# Side-chain edits to a minibinder against a C_GCAxxG_C_C family protein

The surface that the binder covers is a largely helical patch on a C_GCAxxG_C_C family protein from Desulfitibacter. It joins a stretch near the C-terminus of the sequence shown, where acidic residues give way to lysines and serines, with part of the N-terminal helix. The binder has 71 residues and meets this patch with three helices.

Target sequence: MENQLAKKTCAYFQEGFNCSESMLKAYLDVYKKDPKLGAAASGFGGGIAGKGFTCGAVSGAIIAIGLDYDRQSSEDKELYGKVRDNSRELIEQFTEIHGSSNCKDLQPYDLTTMEGREKLHADPEVMVKCKSYLSSAAKLLEKALK

Starting binder sequence: MSRHHSHTPSGRRRRRRRRRRLEPFLQHLDEDQVIDEIIDTARMVVRSGGSEEAVEVLDIIIEIYRARYPQ

Backbone model:
Amino acid sequence: MENQLAKKTCAYFQEGFNCSESMLKAYLDVYKKDPKLGAAASGFGGGIAGKGFTCGAVSGAIIAIGLDYDRQSSEDKELYGKVRDNSRELIEQFTEIHGSSNCKDLQPYDLTTMEGREKLHADPEVMVKCKSYLSSAAKLLEKALK
Amino acid sequence: MSRHHSHTPSGRRRRRRRRRRLEPFLQHLDEDQVIDEIIDTARMVVRSGGSEEAVEVLDIIIEIYRARYPQ
Repeated sequence: MENQLAKKTCAYFQEGFNCSESMLKAYLDVYKKDPKLGAAASGFGGGIAGKGFTCGAVSGAIIAIGLDYDRQSSEDKELYGKVRDNSRELIEQFTEIHGSSNCKDLQPYDLTTMEGREKLHADPEVMVKCKSYLSSAAKLLEKALK
Repeated sequence: MSRHHSHTPSGRRRRRRRRRRLEPFLQHLDEDQVIDEIIDTARMVVRSGGSEEAVEVLDIIIEIYRARYPQ
């Protein structure tokens, strides 16, 4: 069984993209969306601008859910409910799998600094962990988009 | 320094703890992804000039791969 989304998001992360960029870029690639939209995820890396909040694998997946459902009117309450409910379920399931959805709990580096980001990408054990987070989030994203 | 060997009793204990930490994470990766991780970790070994940590992680991933996909 092949999971293209999980494989591609991990490949983007290996290239040096942050977790949120990696997830969104993989979604855009697999679902044949405009790759320029990938820039929307850049600020969400390192738990939102490095602050250690929501894991980028999760935040990138939530952006992808929003893009896929494509809510364009504030009057479309049903579509908003679907986006919100699927995003919440993804967060809850990710948390159940990994014990937290917060970047600061999932990896040890200070991602507000270039040094911390470089240390993360040079740490072979943490790279395995982050790819596990990305792979899990990708599978949850695919479930949310069905 | 002489503390670069996984062969010592303390080194073997450290390696076992690292394997226990890594194994659950590798469960979230399918076979192709584990192979990709082996390749990527091998590249880290080369880039680091043979760092003890990268070599140990590589060796552990290979062990887990062989255990999951025996011939």

All structures and changes in binding described here come from computation, and none has been measured. Every edit is to the binder, and each variant is compared with the working design, the best reached up to that point.

## D32N and A54T

Relative to the working design, D32N with A54T is likely neutral for binding. Binder position 32, in helix 2, trades a glancing contact with target K7 for one with E2, while threonine in helix 3 rests more fully on target P124 than alanine did. Binder H28 also rearranges its contacts. These small shifts bring no net predicted gain, and neither edit is kept.

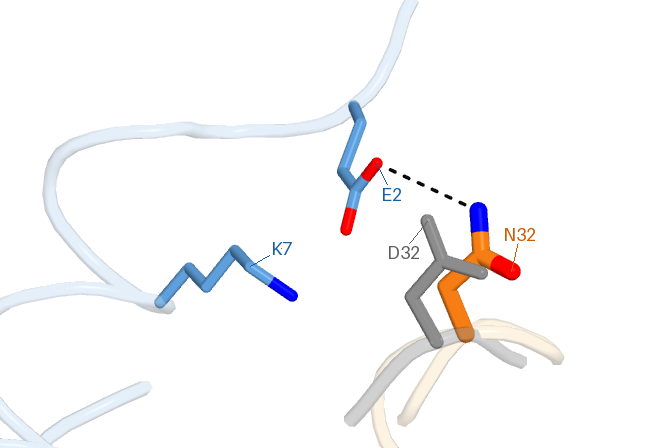
D32N is shown near target E2 and K7, with the old side chain in gray, the new one in orange and target residues in blue. Each close-up shows one of several predicted models, with close polar atoms joined by dashes; the text counts only contacts that most of the models share.

## R21A and E37A

Carrying R21A and E37A, the binder is predicted to be weaker than the working design. In helix 1, R21 forms a salt bridge with target E125; in helix 2, E37 forms one with target K131 and lies against V128. The uncharged alanines only graze the target. Lost charge pairing is a plausible cause, though the cost cannot be divided between the edits. Both are discarded.

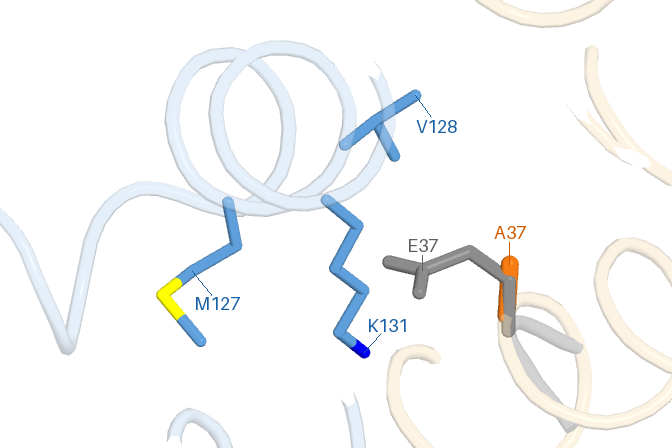
E37A is shown with target M127, V128 and K131.

## R18V

There is reason to expect that R18V weakens binding. Binder R18, about a turn before R21, also pairs with target E125, whereas the short, nonpolar valine scarcely reaches it. Because this edit stands alone, it suggests that R21 is not enough to satisfy this acidic site. The arginine stays.

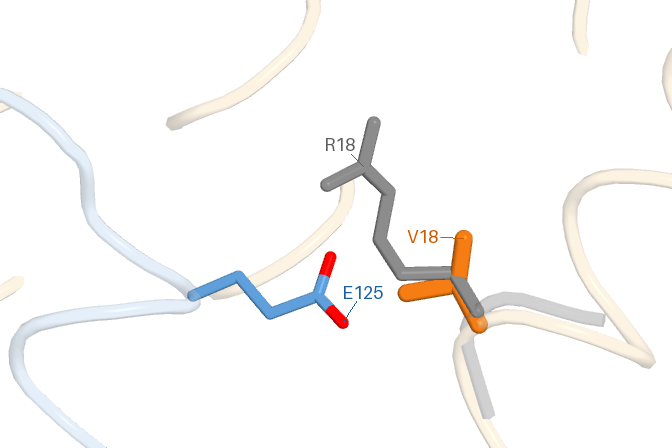
R18V is shown beside target E125.

## E37Q and D40S

Predicted affinity decreases following E37Q and D40S. Both original side chains project from helix 2 to form salt bridges with target K131. Glutamine and serine offer hydrogen bonds instead, and the packing of position 40 against target Q14 disappears. Neutral polar groups seem a poor substitute for carboxylates around this lysine, so the pair is dropped.

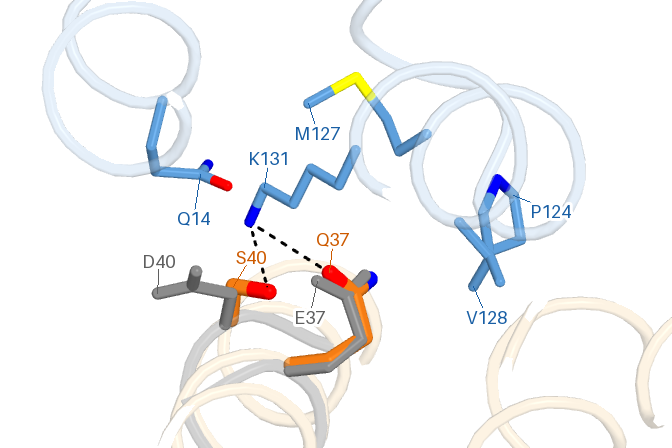
E37Q and D40S are shown with target Q14, P124, M127, V128 and K131.

## I61G

I61G is likely to leave binding about where it was. The isoleucine in helix 3 only brushes target V128, and glycine makes no lasting contact. Binder H28 and E37 lose some contacts too, without evident cost. Position 61 appears peripheral, and with nothing gained the working design keeps its isoleucine.

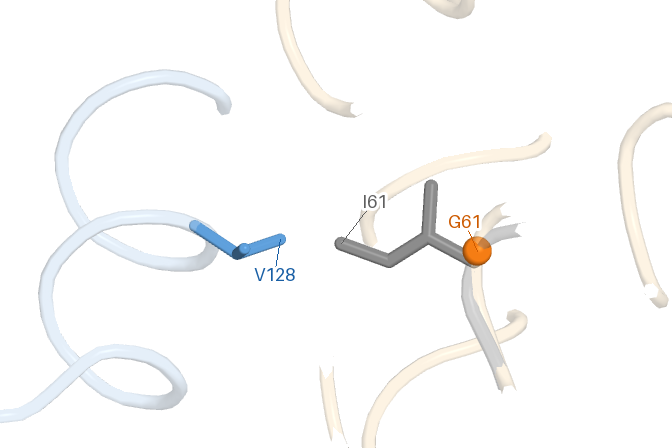
I61G is shown near target V128.

## R21Q

With R21Q, the binder is expected to be weaker than the working design. Glutamine is polar but uncharged, and the salt bridge to target E125 gives way to faint contact with E125 and K129. Binder E37 also slips off target V128. This edit isolates position 21 and suggests that its arginine matters in its own right. The edit is not retained.

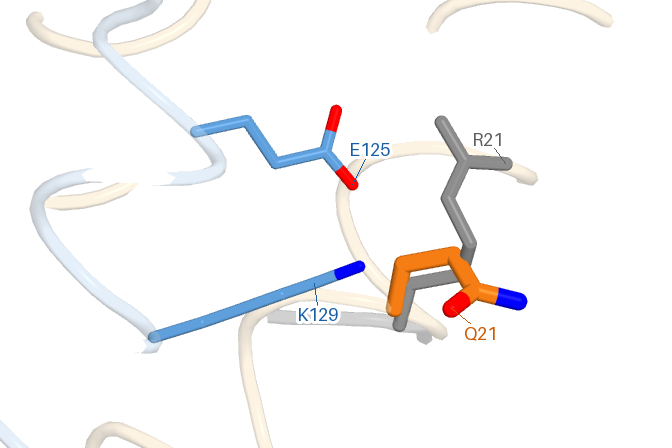
R21Q is shown with target E125 and K129.

## R18N and D36E

Weaker binding is to be expected from R18N with D36E. Asparagine loses the salt bridge to target E125, and glutamate in helix 2 loses the one that D36 made with target K7, despite having the same charge. Binder R21 also comes close to the like-charged target K129. Since R18V was unfavorable alone, losing the arginine may be explanation enough, leaving the effect of D36E uncertain. Neither edit is kept.

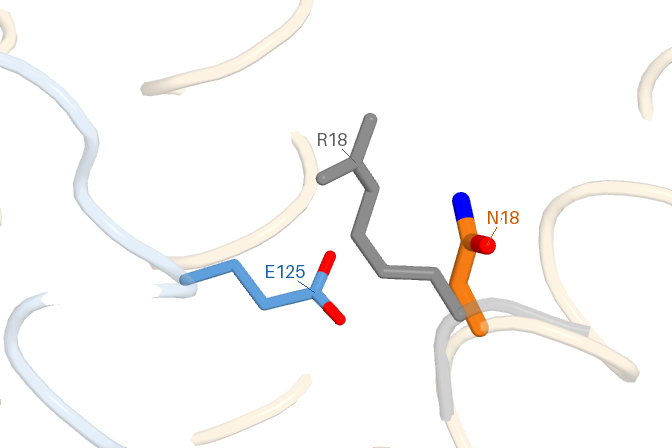
R18N is shown near target E125.

## F25W and T41D

Predicted affinity falls sharply following F25W and T41D. Binder F25, in helix 1, lies against target K129, S132 and Y133, while T41, in helix 2, skims target P124. The variant has no reliably modelled placement on the target, so its contacts cannot explain the result. Tryptophan may be too bulky, or aspartate may be unwelcome beside a nonpolar proline. Both edits are abandoned.

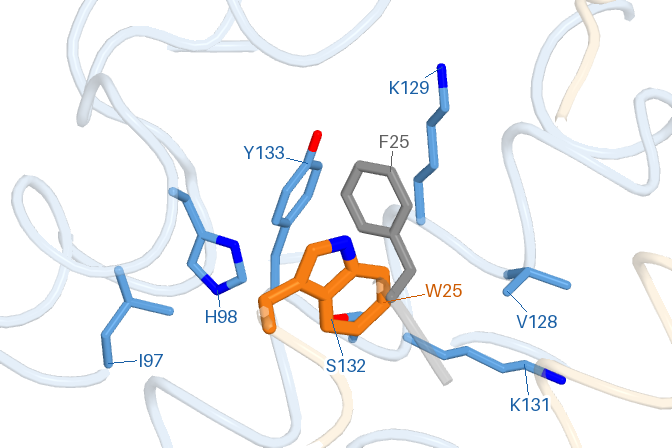
F25W is shown with target I97, H98, V128, K129, K131, S132 and Y133, with the variant laid onto the earlier design's pose.

## F25H and D32E

F25H with D32E is likely beneficial for binding. Histidine preserves the packing against target K129, S132 and Y133, and its polar ring can hydrogen bond to S132, where phenylalanine had only a bond involving backbone. The longer glutamate at position 32 forms a salt bridge with target K7, although it also approaches the acidic E2. Either edit could account for the gain, and both enter the working design.

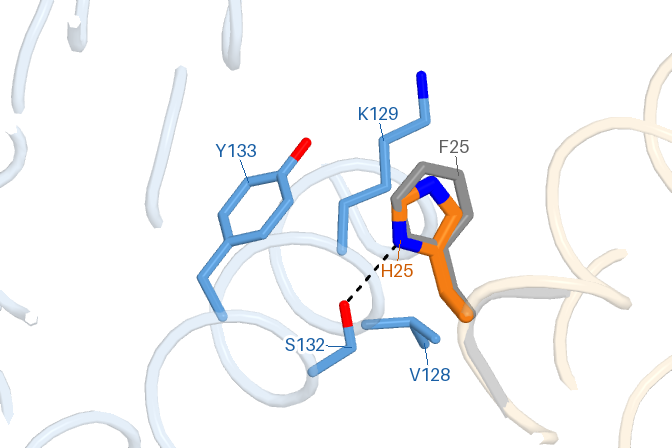
F25H is shown with target V128, K129, S132 and Y133.

## A54L and I61P

Carrying A54L and I61P, the binder is predicted to be much weaker. Leucine rests on target P124, and proline makes no stable target contact. Despite some new packing elsewhere, binder E37, M44 and V57 lose their packing against target K131, M127 and E125, respectively. Glycine was tolerated at position 61, so the missing isoleucine is an unlikely cause. Proline may distort helix 3, or leucine may crowd the interface. The pair is discarded.

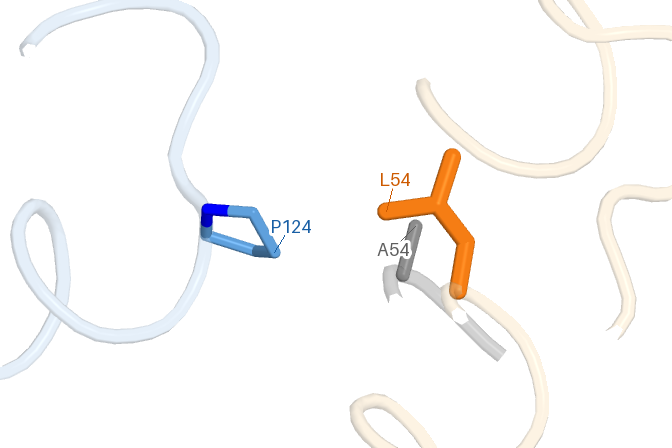
A54L is shown beside target P124.

## Q33E

There is reason to expect that Q33E strengthens binding. Glutamine in helix 2 hydrogen bonds to target S135. The similarly sized glutamate keeps that bond, adds a salt bridge with target K139 and lies against K7. Packing on target V128 shifts from binder L26 to E37. The gain plausibly comes from adding a complementary charge without giving up the existing hydrogen bond, and Q33E is carried forward.

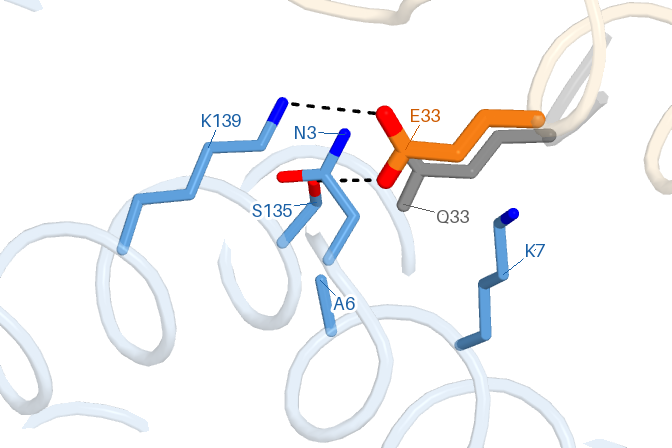
Q33E is shown with target N3, A6, K7, S135 and K139.

## D40E

Computed affinity decreases following D40E. Glutamate still rests against target Q14, but the salt bridge with target K131 is gone. As the charge is unchanged, the extra methylene presumably carries the carboxylate out of position. The working design retains aspartate.

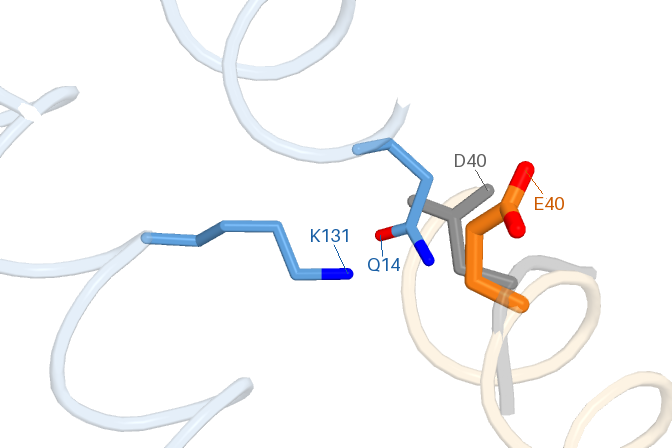
D40E is shown with target Q14 and K131.

## H28L and E53K

Together, H28L and E53K are likely to improve binding. Leucine in helix 1 adds nonpolar packing against target I97, and the backbone hydrogen bond to K139 survives. In helix 3, E53 sat near the like-charged target D123 and E125; lysine replaces that repulsion with a salt bridge to D123 while still lying on P124. Binder R18 and L26 gain packing, whereas E32 and A54 lose some. Both edits make chemical sense, neither is isolated, and both join the working design.

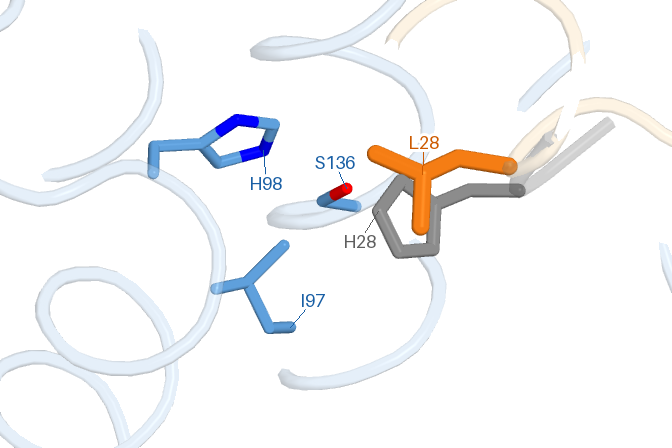
H28L is shown with target I97, H98 and S136.

## H25L

With H25L, the binder is predicted to hold the target less tightly. Leucine still lies against target K129 and S132, but loses the packing on Y133 and the hydrogen bond to S132. Renewed packing of binder E32 on target K7 evidently does not compensate. The site seems to suit a compact, polar ring better than a branched aliphatic group, and histidine stays.

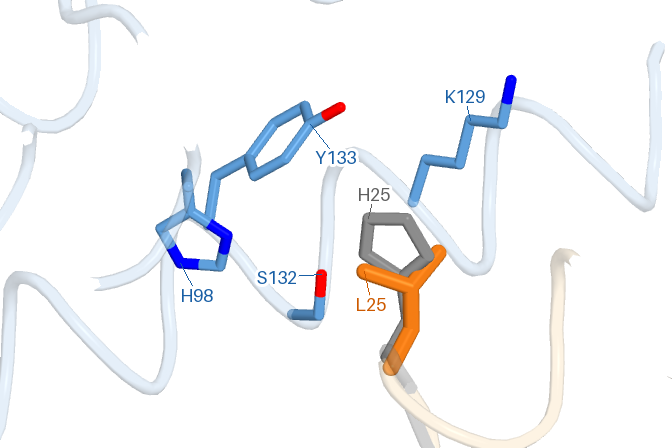
H25L is shown with target H98, K129, S132 and Y133.

## M44L and V57L

M44L with V57L can be expected to weaken binding greatly. Methionine in helix 2 spans target A122, P124 and M127, and valine in helix 3 covers P124 and E125. Each leucine reaches only P124. Binder D30 picks up a salt bridge to target K139, but E33 loses its own, as does K53 with target D123. This suggests that altered side-chain shapes shift the wider interface, even though both positions stay nonpolar. Neither edit is kept.

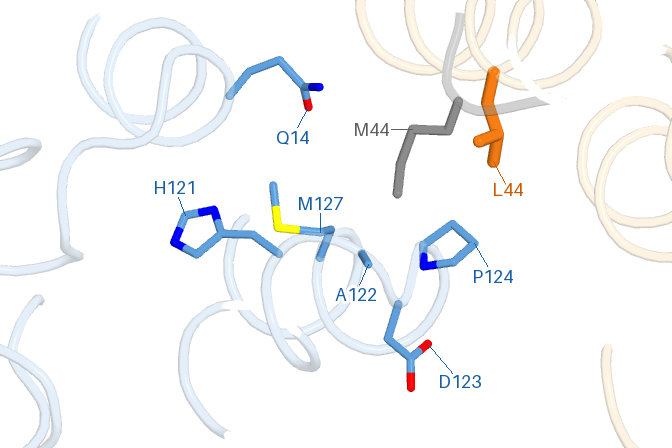
M44L is shown with target Q14, H121, A122, D123, P124 and M127.

## R21K and L28W

Predicted affinity drops steeply following R21K and L28W. Lysine keeps the positive charge but fails to reproduce the salt bridge with target E125, echoing the earlier replacements of R21. Tryptophan retains leucine's packing on target I97 and the backbone bond to K139. The lost bridge probably contributes, but the contacts do not fully explain so large a decline. Both edits are rejected.

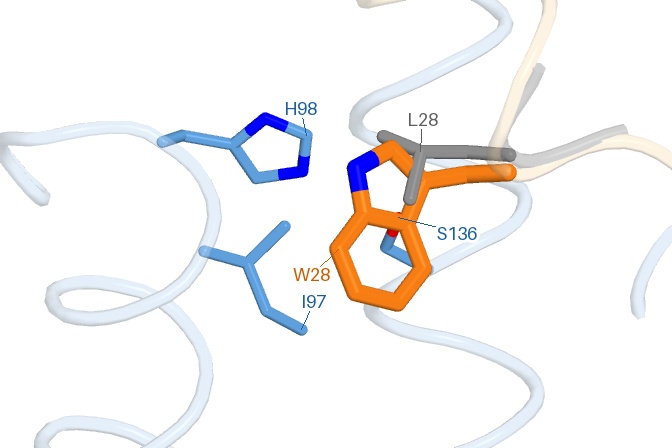
L28W is shown with target I97, H98 and S136.

## E37D and K53F

E37D with K53F is likely neutral for binding. Aspartate keeps the salt bridge with target K131 but gives up packing on V128 and K131. Phenylalanine loses the bridge to target D123 and instead spreads over D123, P124 and E125. Added packing may offset the losses, or both edits may simply be tolerated. The working design is unchanged.

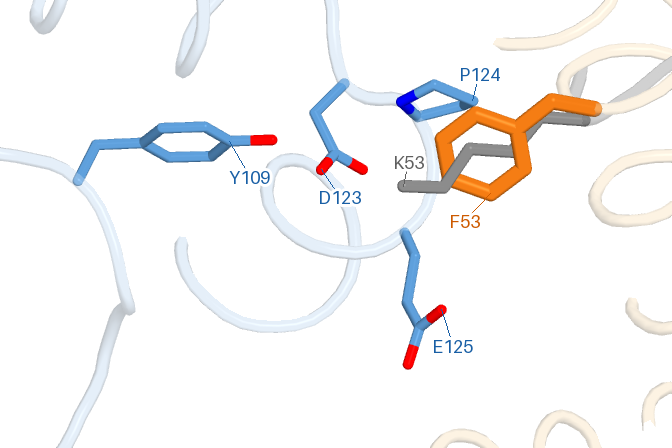
K53F is shown with target Y109, D123, P124 and E125.

## The resulting design

The best design overall carries F25H, H28L, D32E, Q33E and E53K. It is predicted to bind far better than the starting binder, and its interface is modelled with confidence.

Final binder sequence: MSRHHSHTPSGRRRRRRRRRRLEPHLQLLDEEEVIDEIIDTARMVVRSGGSEKAVEVLDIIIEIYRARYPQ

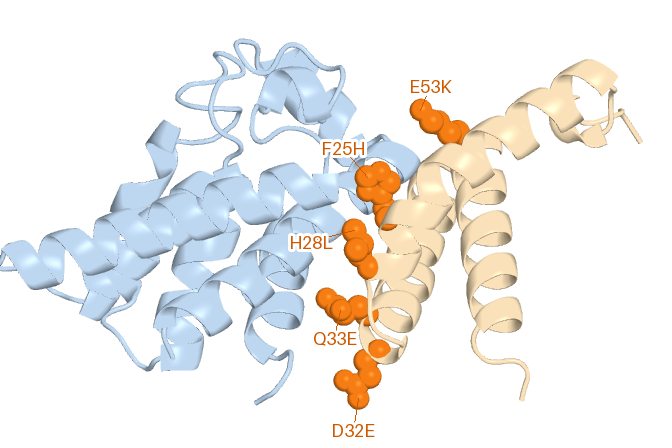
The whole final complex is shown with the target in pale blue, the binder in pale orange and the side chains that differ from the start as orange spheres.

## What the target wants from a binder

The predictions favor charges matched to each end of the patch. Target E125 calls for arginines at binder positions 18 and 21. The target's lysines call for carboxylates: aspartate at 40 and an acid at 37 for K131, glutamate at 33 for K139 and, less certainly, glutamate at 32 for K7. Near target D123, lysine or phenylalanine at 53 appears acceptable, though each was tried only alongside another edit.

Between these charges, the models favor histidine at 25 against target S132 and Y133, leucine at 28 against I97, and the original methionine at 44 and valine at 57 around P124. Binder L22 and L26 cover target V128 but were never varied.

The predictions argue against removing the paired charges at 18, 21, 37 and 40, lengthening the acid at 40, or placing leucine at 25. Tryptophan at 25 or 28, aspartate at 41, leucine at 44, 54 or 57, lysine at 21 and proline at 61 also warrant caution, although each appears only in a paired edit. Even a substitution that conserves charge or hydrophobicity can lose the reach and shape that this surface seems to require.